The starting design is an antibody Fv modelled against a TFIIB-type domain-containing protein from Archaeoglobi. Its heavy chain sits mainly on the target's loops, while its light chain reaches across to the neighbouring strands.

Target sequence: MSLRILVCPVCNSTDVELDTGGVSGKYYCKNCGYIGSYVMEMTEGEYEEMHKMEEMKKEHDESK

Starting design: VH: EVQLVQSGAEVKKPGSSVKVSCKASGGTSNNARVSWVRQAPGQGLEWMGGIILIVDDINYAQKFQGRVTITADESTSTAYMELSSLRSEDTAVYYCARQELGLTPQPPSWGQGTLVTVSS VL: NFMLTQPHSVSESPGKTVTISCTRSSGSITDSFVYWYQQRPGSAPTTVIYRNDERASGVPDRFSGSIDSSSNSASLTISGLKTEDEADYYCQSQDRSLPTFVFGGGTKLTVL

Predicted structure:
């Protein structure tokens, strides 16, 4: 059983933290600067699968 | 590199609205942040609001809350900013700025600016 | 809510080095990325530095950005000054609590 990780919905980085300072209950991505109430949550296996699919899509788009 | 072209200059009366467009080209994606920034004559840059396209997350500066509406049309790669209840102090050049995001975020690109003149 | 304070103007001779400061009034400068923009007279801004210290494409390596947490500030340093560097420079950072962006007041750089 894999632990669940937080993933930035904008850039797919895992460098995401919960901002508990001030009045914010939002997530912050230290890679792209996204701030919001929504993040993706998945297992490491799901994360690896998502990256595999993105690599396939990136290769397809670059080949056009 | 991403290029941004904004709609042309406008002359408006107080109390009316203006809607400025910002069309992106050159390797754009739906994974971007678009910001609207204005500059009154002889003044500095002032952030008005922005949108993150992929999550449809829209935020406004408190000063403009209630008067500004930011939208985007992904099919035409165009973002819009509409400012209502115009006053003479809204006379400014309005810029869009677009940052492509991803695991390797890119530096923001800027549009050429749109002069909006509000006069009676 | 915070402000970013920049000097109103700085000047220096060609070939020398200038540093433009950007001081955050409350909260930490390290909370979010700092951006630096150059605006020549009559032109739209262009990005010089993003993500604290990364240069935008085409920006000479004599431009550099840095963060000093002890003074709660960011700096843009321009070495080997050229007359073409004469412009207004703005810092910008994100307010994570709202979230919104804040610009510094801008600095006019004169190269004499």
């Amino acid at each position: 059983m894999s632990l669940r990780i937080l993933v930035c919905p904008v850039c797919n980085s895992t460098d995401v933290e919960l901002d508990t300072g001030g009045v914010s209950g939002k997530y912050y991505c230290k890679n792209c600067g996204y701030i919001g109430s929504y993040v993706m949550e998945m297992t490491e296996g799901e994360y690896e699968e998502m990256h595999k699919m993105e690599e396939m899509k990136k290769e397809h788009d670059e080949s056009k | 590199e991403v290029q941004l072209v904004q709609s042309g200059a406008e002359v408006k009366k107080p109390g009316s609205s203006v809607k400025v467009s910002c069309k992106a080209s050159g390797g754009t994606s739906n994974n971007a942040r678009v910001s609207w920034v204005r500059q009154a004559p002889g003044q500095g840059l002032e952030w008005m609001g922005g949108i993150i396209l992929i999550v449809d997350d829209i935020n406004y500066a408190q000063k403009f809350q209630g008067r500004v509406t930011i939208t985007a049309d992904e099919s035409t790669s165009t973002a819009y900013m509409e400012l209502s209840s115009l006053r003479s102090e809204d006379t400014a050049v309005y810029y869009c700025a677009r940052q492509e995001l991803g695991l390797t975020p890119q530096p923001p690109s800027w549009g050429q600016g749109t002069l909006v003149t509000v006069s009676s | 809510n915070f402000m970013l304070t920049q000097p109103h103007s700085v000047s220096e001779s060609p070939g020398k080095t200038v540093t433009i400061s950007c001081t955050r009034s409350s909260g930490s400068i390290t909370d979010s990325f700092v951006y630096w923009y150059q605006q020549r007279p009559g032109s739209a801004p262009t990005t010089v530095i993003y993500r604290n210290d990364e240069r935008a494409s085409g920006v000479p390596d004599r431009f550099s950005g840095s963060i000093d947490s002890s003074s709660n500030s960011a700096s843009l340093t321009i070495s080997g000054l050229k007359t073409e560097d004469e412009a207004d420079y703005y810092c910008q950072s994100q307010d994570r609590s709202l979230p919104t962006f804040v610009f510094g007041g801008g600095t006019k750089l004169t190269v004499l």

Every structure and outcome here is computed, not measured, with each effect coming from a comparison of predicted interfaces. Residues are numbered sequentially along each chain, not by an antibody scheme.

Heavy-chain N31, I52, I54, V55 and L101 gather around target V10, and the backbone of CDR-H3 hydrogen-bonds to target N31. Heavy-chain R33 and light-chain Q94 both hydrogen-bond to the backbone of target G33. Further along, light-chain R96 meets the acidic target residues E17 and D19. Each variant is made from, and compared with, the best design so far, called the incumbent.

## Light-chain S97Q

S97, in CDR-L3, has no steady contact with the target. With glutamine in its place, the variant ranks about level with the starting design, which remains the incumbent. The longer side chain finds no lasting partner either, which probably explains the tie. Elsewhere, heavy-chain L101 comes to touch target C32, with no evident benefit.

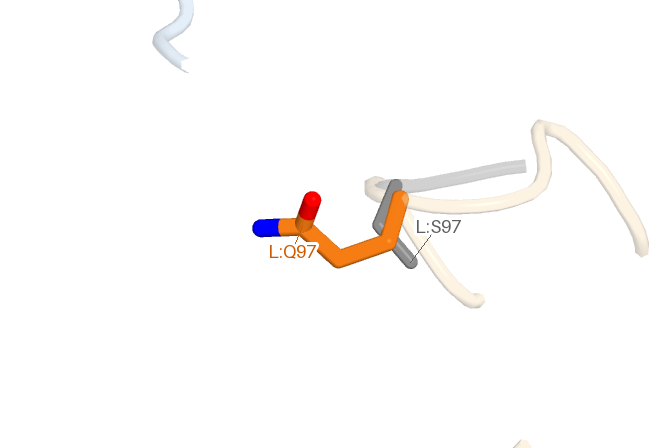
Light-chain S97Q, with the old binder laid onto the new pose, the old side chain gray and the new one orange; target residues are blue in close-ups, but none is near enough to appear here. Dashes in these pictures mark polar contacts in a single prediction; some don't hold up in repeat predictions, and the text doesn't count them.

## Heavy-chain R33F

This replacement puts phenylalanine where the CDR-H1 arginine hydrogen-bonds to the backbone of target G33. The variant scores far below the incumbent and is dropped. It cannot be placed reliably on the target, so its contacts are unknown. A phenyl ring has no hydrogen-bond donor, and losing that link is a likely cause.

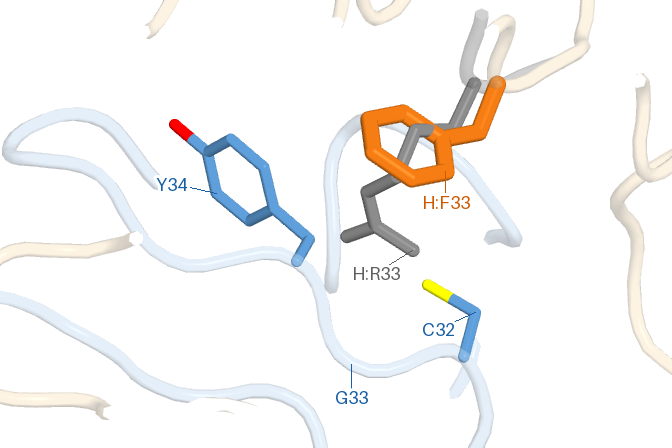
Heavy-chain R33F beside target C32, G33 and Y34.

## Light-chain R96I

R96, in CDR-L3, forms salt bridges with target E17 and D19 and lies against target Y28 and I35. Isoleucine here ranks far worse, so arginine stays. The prediction settles on no trustworthy pose. Isoleucine is uncharged, shorter and branched near the backbone, so it plausibly gives up the salt bridges without reaching the surface that arginine covers.

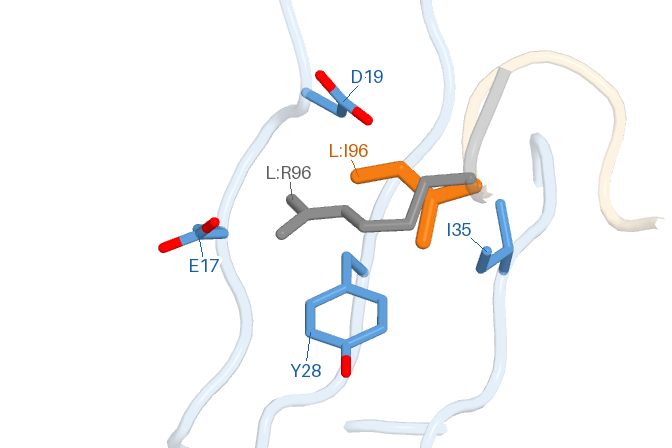
Light-chain R96I, with the variant laid onto the earlier design's pose, near target E17, D19, Y28 and I35.

## Light-chain R96T

Threonine, small and polar, now replaces the same arginine, which spans target E17, D19, Y28 and I35. The result scores below the incumbent and is not kept. Again the pose is uncertain. A hydroxyl on so short a side chain seems a poor substitute for arginine's reach and charge.

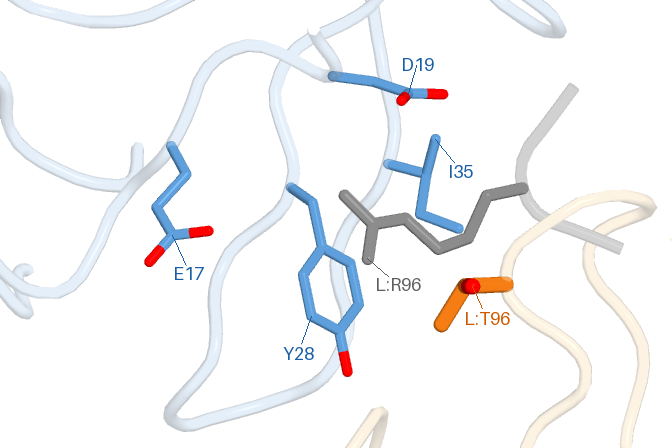
Light-chain R96T with target E17, D19, Y28 and I35.

## Light-chain Q94W

Q94, also in CDR-L3, hydrogen-bonds to the backbone of target G33 and rests against target I35. The tryptophan variant ranks worse and is set aside. With no dependable pose to inspect, one can only infer that the rigid indole is too bulky to reproduce glutamine's close approach to the backbone.

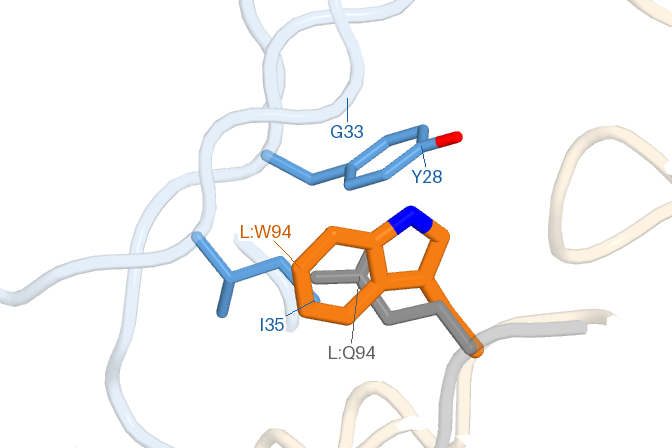
Light-chain Q94W, with the variant laid onto the earlier design's pose, near target Y28, G33 and I35.

## Light-chain F33M

The ring of F33, in CDR-L1, lies against target K30 and N31. Exchanging it for methionine leaves the ranking essentially unchanged, and the incumbent stands. Methionine only grazes target Y28 and K30. Since looser contact costs so little, the ring's packing is probably not a main support of the interface.

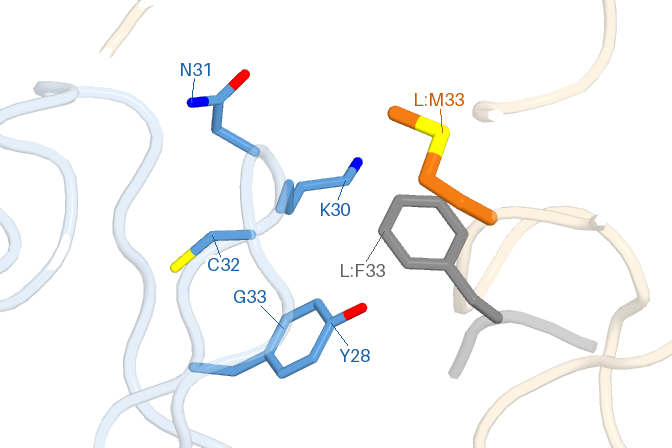
Light-chain F33M among target Y28, K30, N31, C32 and G33.

## Light-chain Q94Y

Tyrosine takes the place of the glutamine that contacts target G33 and I35. This variant scores far below the incumbent and is discarded. No reliable arrangement of the complex emerges. Tyrosine and tryptophan can both donate a hydrogen bond, so the difficulty likely lies in size and geometry: a donor helps only if it lands in the right place.

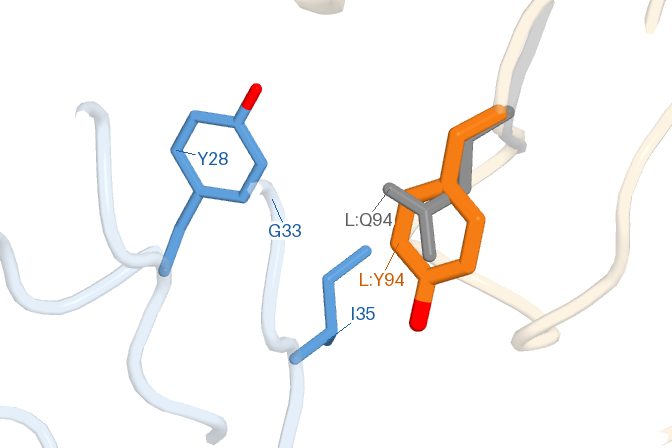
Light-chain Q94Y, with the variant laid onto the earlier design's pose, beside target Y28, G33 and I35.

## Light-chain R96F/S97L

These replacements remove the arginine that engages target E17, D19, Y28 and I35, along with the unengaged serine beside it. The variant roughly ties with the incumbent and is not carried forward.

F96 spreads over target Y28, C29, K30, G33 and I35, while L97 touches target D19. Heavy-chain R33 and light-chain Q94 gain packing against target G33, as does heavy-chain D57 against target Y34. However, heavy-chain G102 loses its hydrogen bond to target N31, and light-chain F33 leaves target K30. Broader packing may offset the lost salt bridges, though the effects of the two replacements cannot be separated.

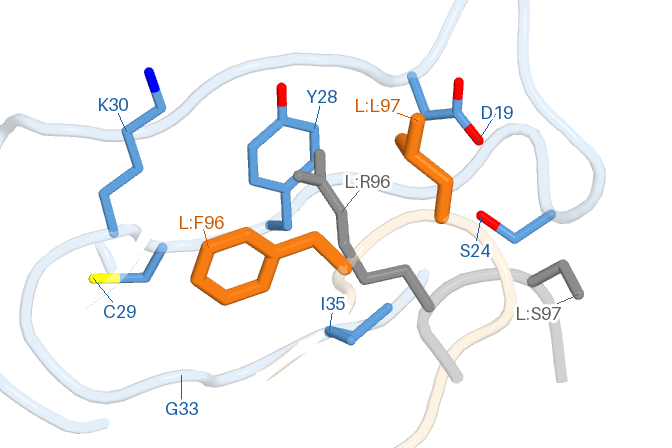
Light-chain R96F/S97L with target D19, S24, Y28, C29, K30, G33 and I35.

## Light-chain R96K

Lysine keeps the positive charge with which R96 pairs with target E17 and D19, but carries it on a smaller head group. The variant ranks better and becomes the incumbent.

K96 retains the salt bridge to target E17 and the packing against Y28, letting go of D19 and I35. CDR-L1 also gains hydrogen bonds: the light-chain T30 backbone to target K30, and the light-chain D31 backbone and S32 to target Y28. Heavy-chain V55 loses touch with target P9. Perhaps the slimmer tip lets the light chain settle differently while preserving a charge pair.

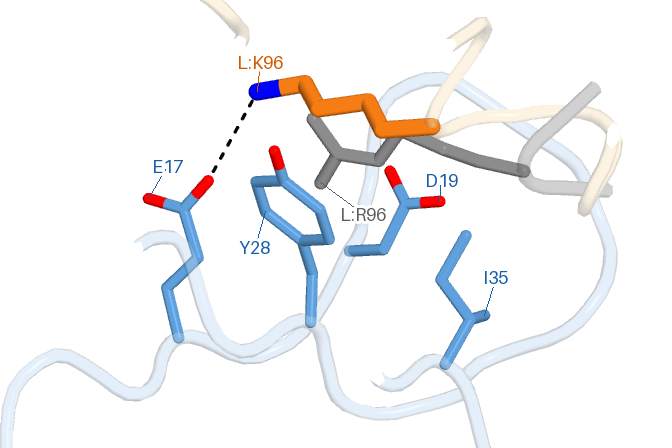
Light-chain R96K beside target E17, D19, Y28 and I35.

## Light-chain Q94W alongside K96

In the new incumbent, Q94 both hydrogen-bonds to target G33 and presses against it. Tryptophan in this setting ranks far worse, and glutamine is retained. The pose is again too uncertain to read. Large aromatics fare poorly with either arginine or lysine at light-chain position 96, which suggests a local shortage of room.

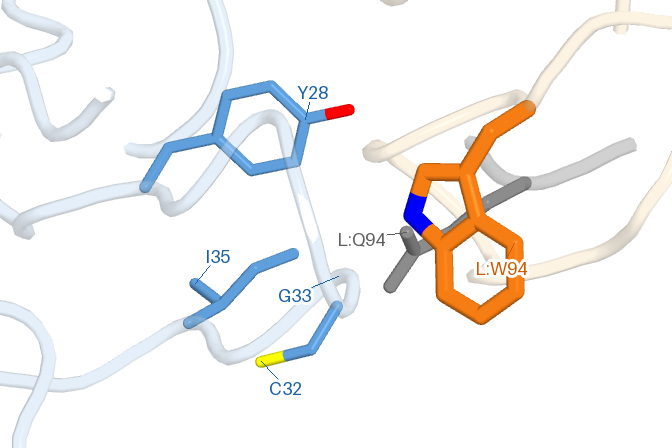
Light-chain Q94W with target Y28, C32, G33 and I35.

## Light-chain F33K/P99N

F33 lies against target K30 and N31, and P99, in CDR-L3, against target I35. Changed together to lysine and asparagine, they give a variant that scores above the incumbent, and both are carried forward.

K33 merely brushes target K30, while N99 keeps the contact with I35. Light-chain K96 now reaches target I35 too, and heavy-chain L101 takes over from P105 against target C32. The backbone hydrogen bonds from light-chain T30 and D31 disappear, so they are apparently dispensable. These mixed changes do not clearly explain the gain, and neither replacement can be credited alone.

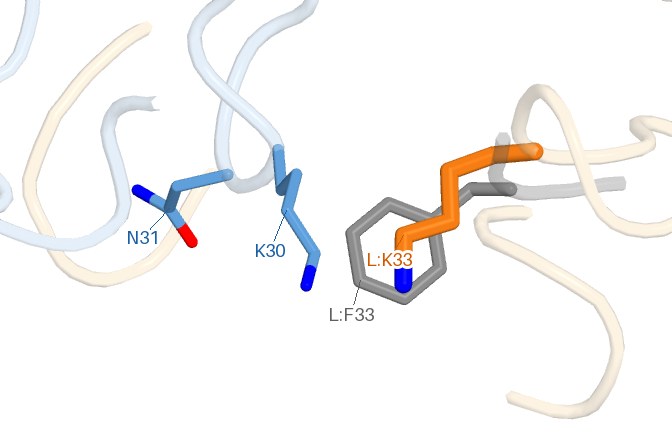
Light-chain F33K near target K30 and N31.

## Heavy-chain I54F

I54, in CDR-H2, belongs to the nonpolar cluster around target V10. Phenylalanine makes no appreciable difference to the ranking, so isoleucine stays. The ring gives up V10 and only skims target P9. Neighbouring binder residues may cover the valine well enough without it.

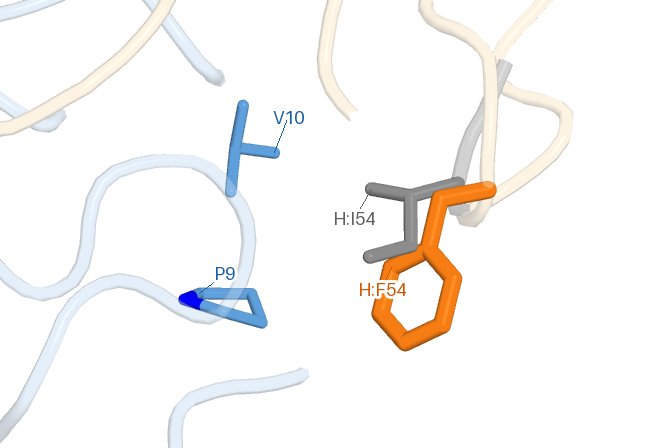
Heavy-chain I54F beside target P9 and V10.

## Heavy-chain N31R

This CDR-H1 asparagine touches target V10 and hydrogen-bonds to its backbone. With arginine, the variant ranks better and takes over as the incumbent. R31 hydrogen-bonds to the backbones of target P9 and V10 and forms a salt bridge with E54, on a target helix. Its length and charged tip probably let it hold the loop while reaching an acid that asparagine cannot.

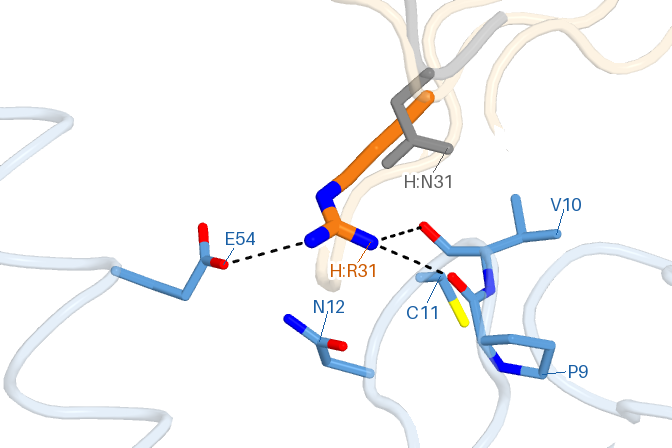
Heavy-chain N31R with target P9, V10, C11, N12 and E54.

## Heavy-chain V55S/P105T

In the incumbent, V55 of CDR-H2 nestles against target P9, V10 and Y34, while P105 of CDR-H3 rests on target N31. Introducing a hydroxyl-bearing residue at each site scores below the incumbent, and neither is kept.

S55 hardly reaches target V10. T105 hydrogen-bonds to target N31 and light-chain R51 gains packing there, but heavy-chain L103 loses its backbone hydrogen bond to that residue. Lost nonpolar contact at position 55 is a plausible cause, although the CDR-H3 change could also be responsible.

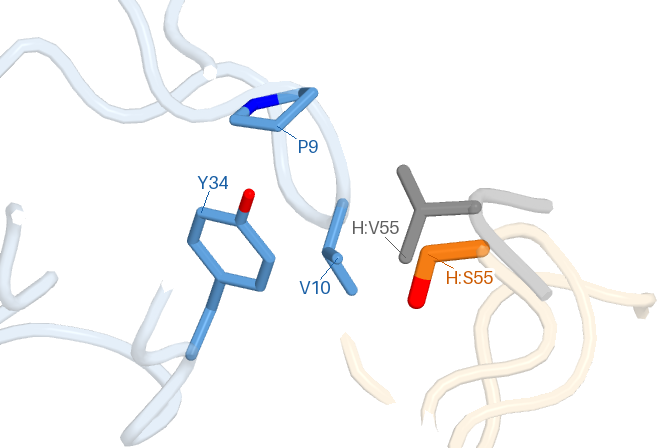
Heavy-chain V55S near target P9, V10 and Y34.

## Heavy-chain G102S/L103P

Both CDR-H3 residues hydrogen-bond to target N31 through their backbones, and L103 also leans on target S13 and H51. With serine and proline, the variant ranks about even with the incumbent, which is retained.

S102 touches target C11 in place of bonding to N31, while P103 keeps its backbone bond but lacks leucine's packing. Heavy-chain P105 regains target C32, and heavy-chain R31 loses its salt bridge to target E54. Gains and losses may cancel, or that salt bridge may matter less than R31's bonds to the target backbone.

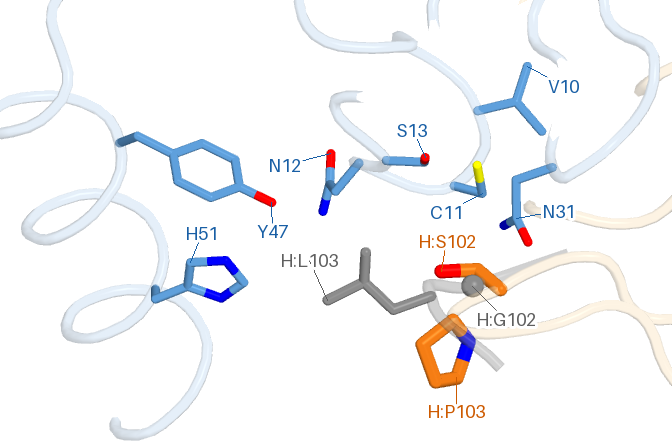
Heavy-chain G102S/L103P among target V10, C11, N12, S13, N31, Y47 and H51.

## The final design and what the target favors

The best design overall carries heavy-chain N31R and light-chain F33K/R96K/P99N. It ranks far better than the start, and its interface is predicted with moderate confidence.

Final design: VH: EVQLVQSGAEVKKPGSSVKVSCKASGGTSNRARVSWVRQAPGQGLEWMGGIILIVDDINYAQKFQGRVTITADESTSTAYMELSSLRSEDTAVYYCARQELGLTPQPPSWGQGTLVTVSS VL: NFMLTQPHSVSESPGKTVTISCTRSSGSITDSKVYWYQQRPGSAPTTVIYRNDERASGVPDRFSGSIDSSSNSASLTISGLKTEDEADYYCQSQDKSLNTFVFGGGTKLTVL

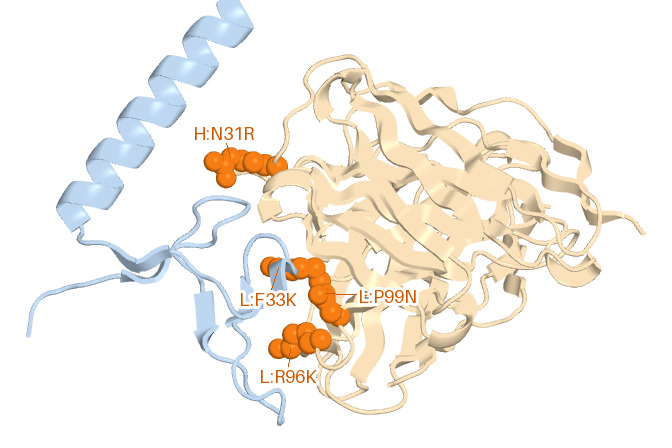
The whole final complex, with the target pale blue, the binder pale orange and the side chains that differ from the start shown as orange spheres.

The predictions favor a binder that hydrogen-bonds to this target's exposed backbone. Arginine suits heavy-chain position 31, facing target P9 and V10 with E54 in reach, and position 33, facing target C32 and G33. Glutamine suits light-chain position 94, against target G33. Target N31 is held by the CDR-H3 backbone and light-chain R51, and target V10 by nonpolar heavy-chain I52, I54, V55 and L101, although R51, I52 and L101 are never varied.

At light-chain position 96, the preference is for lysine, which pairs with target E17 while lying along Y28 and I35. Phenylalanine there matches arginine in the one setting tried, beside light-chain L97. Light-chain K33 and N99 are favored as a pair, for unclear reasons, and light-chain position 97 and heavy-chain position 54 appear tolerant.

The predictions argue against phenylalanine at heavy-chain position 33, large aromatics at light-chain position 94, short branched residues at light-chain position 96, and the polar heavy-chain combination V55S/P105T.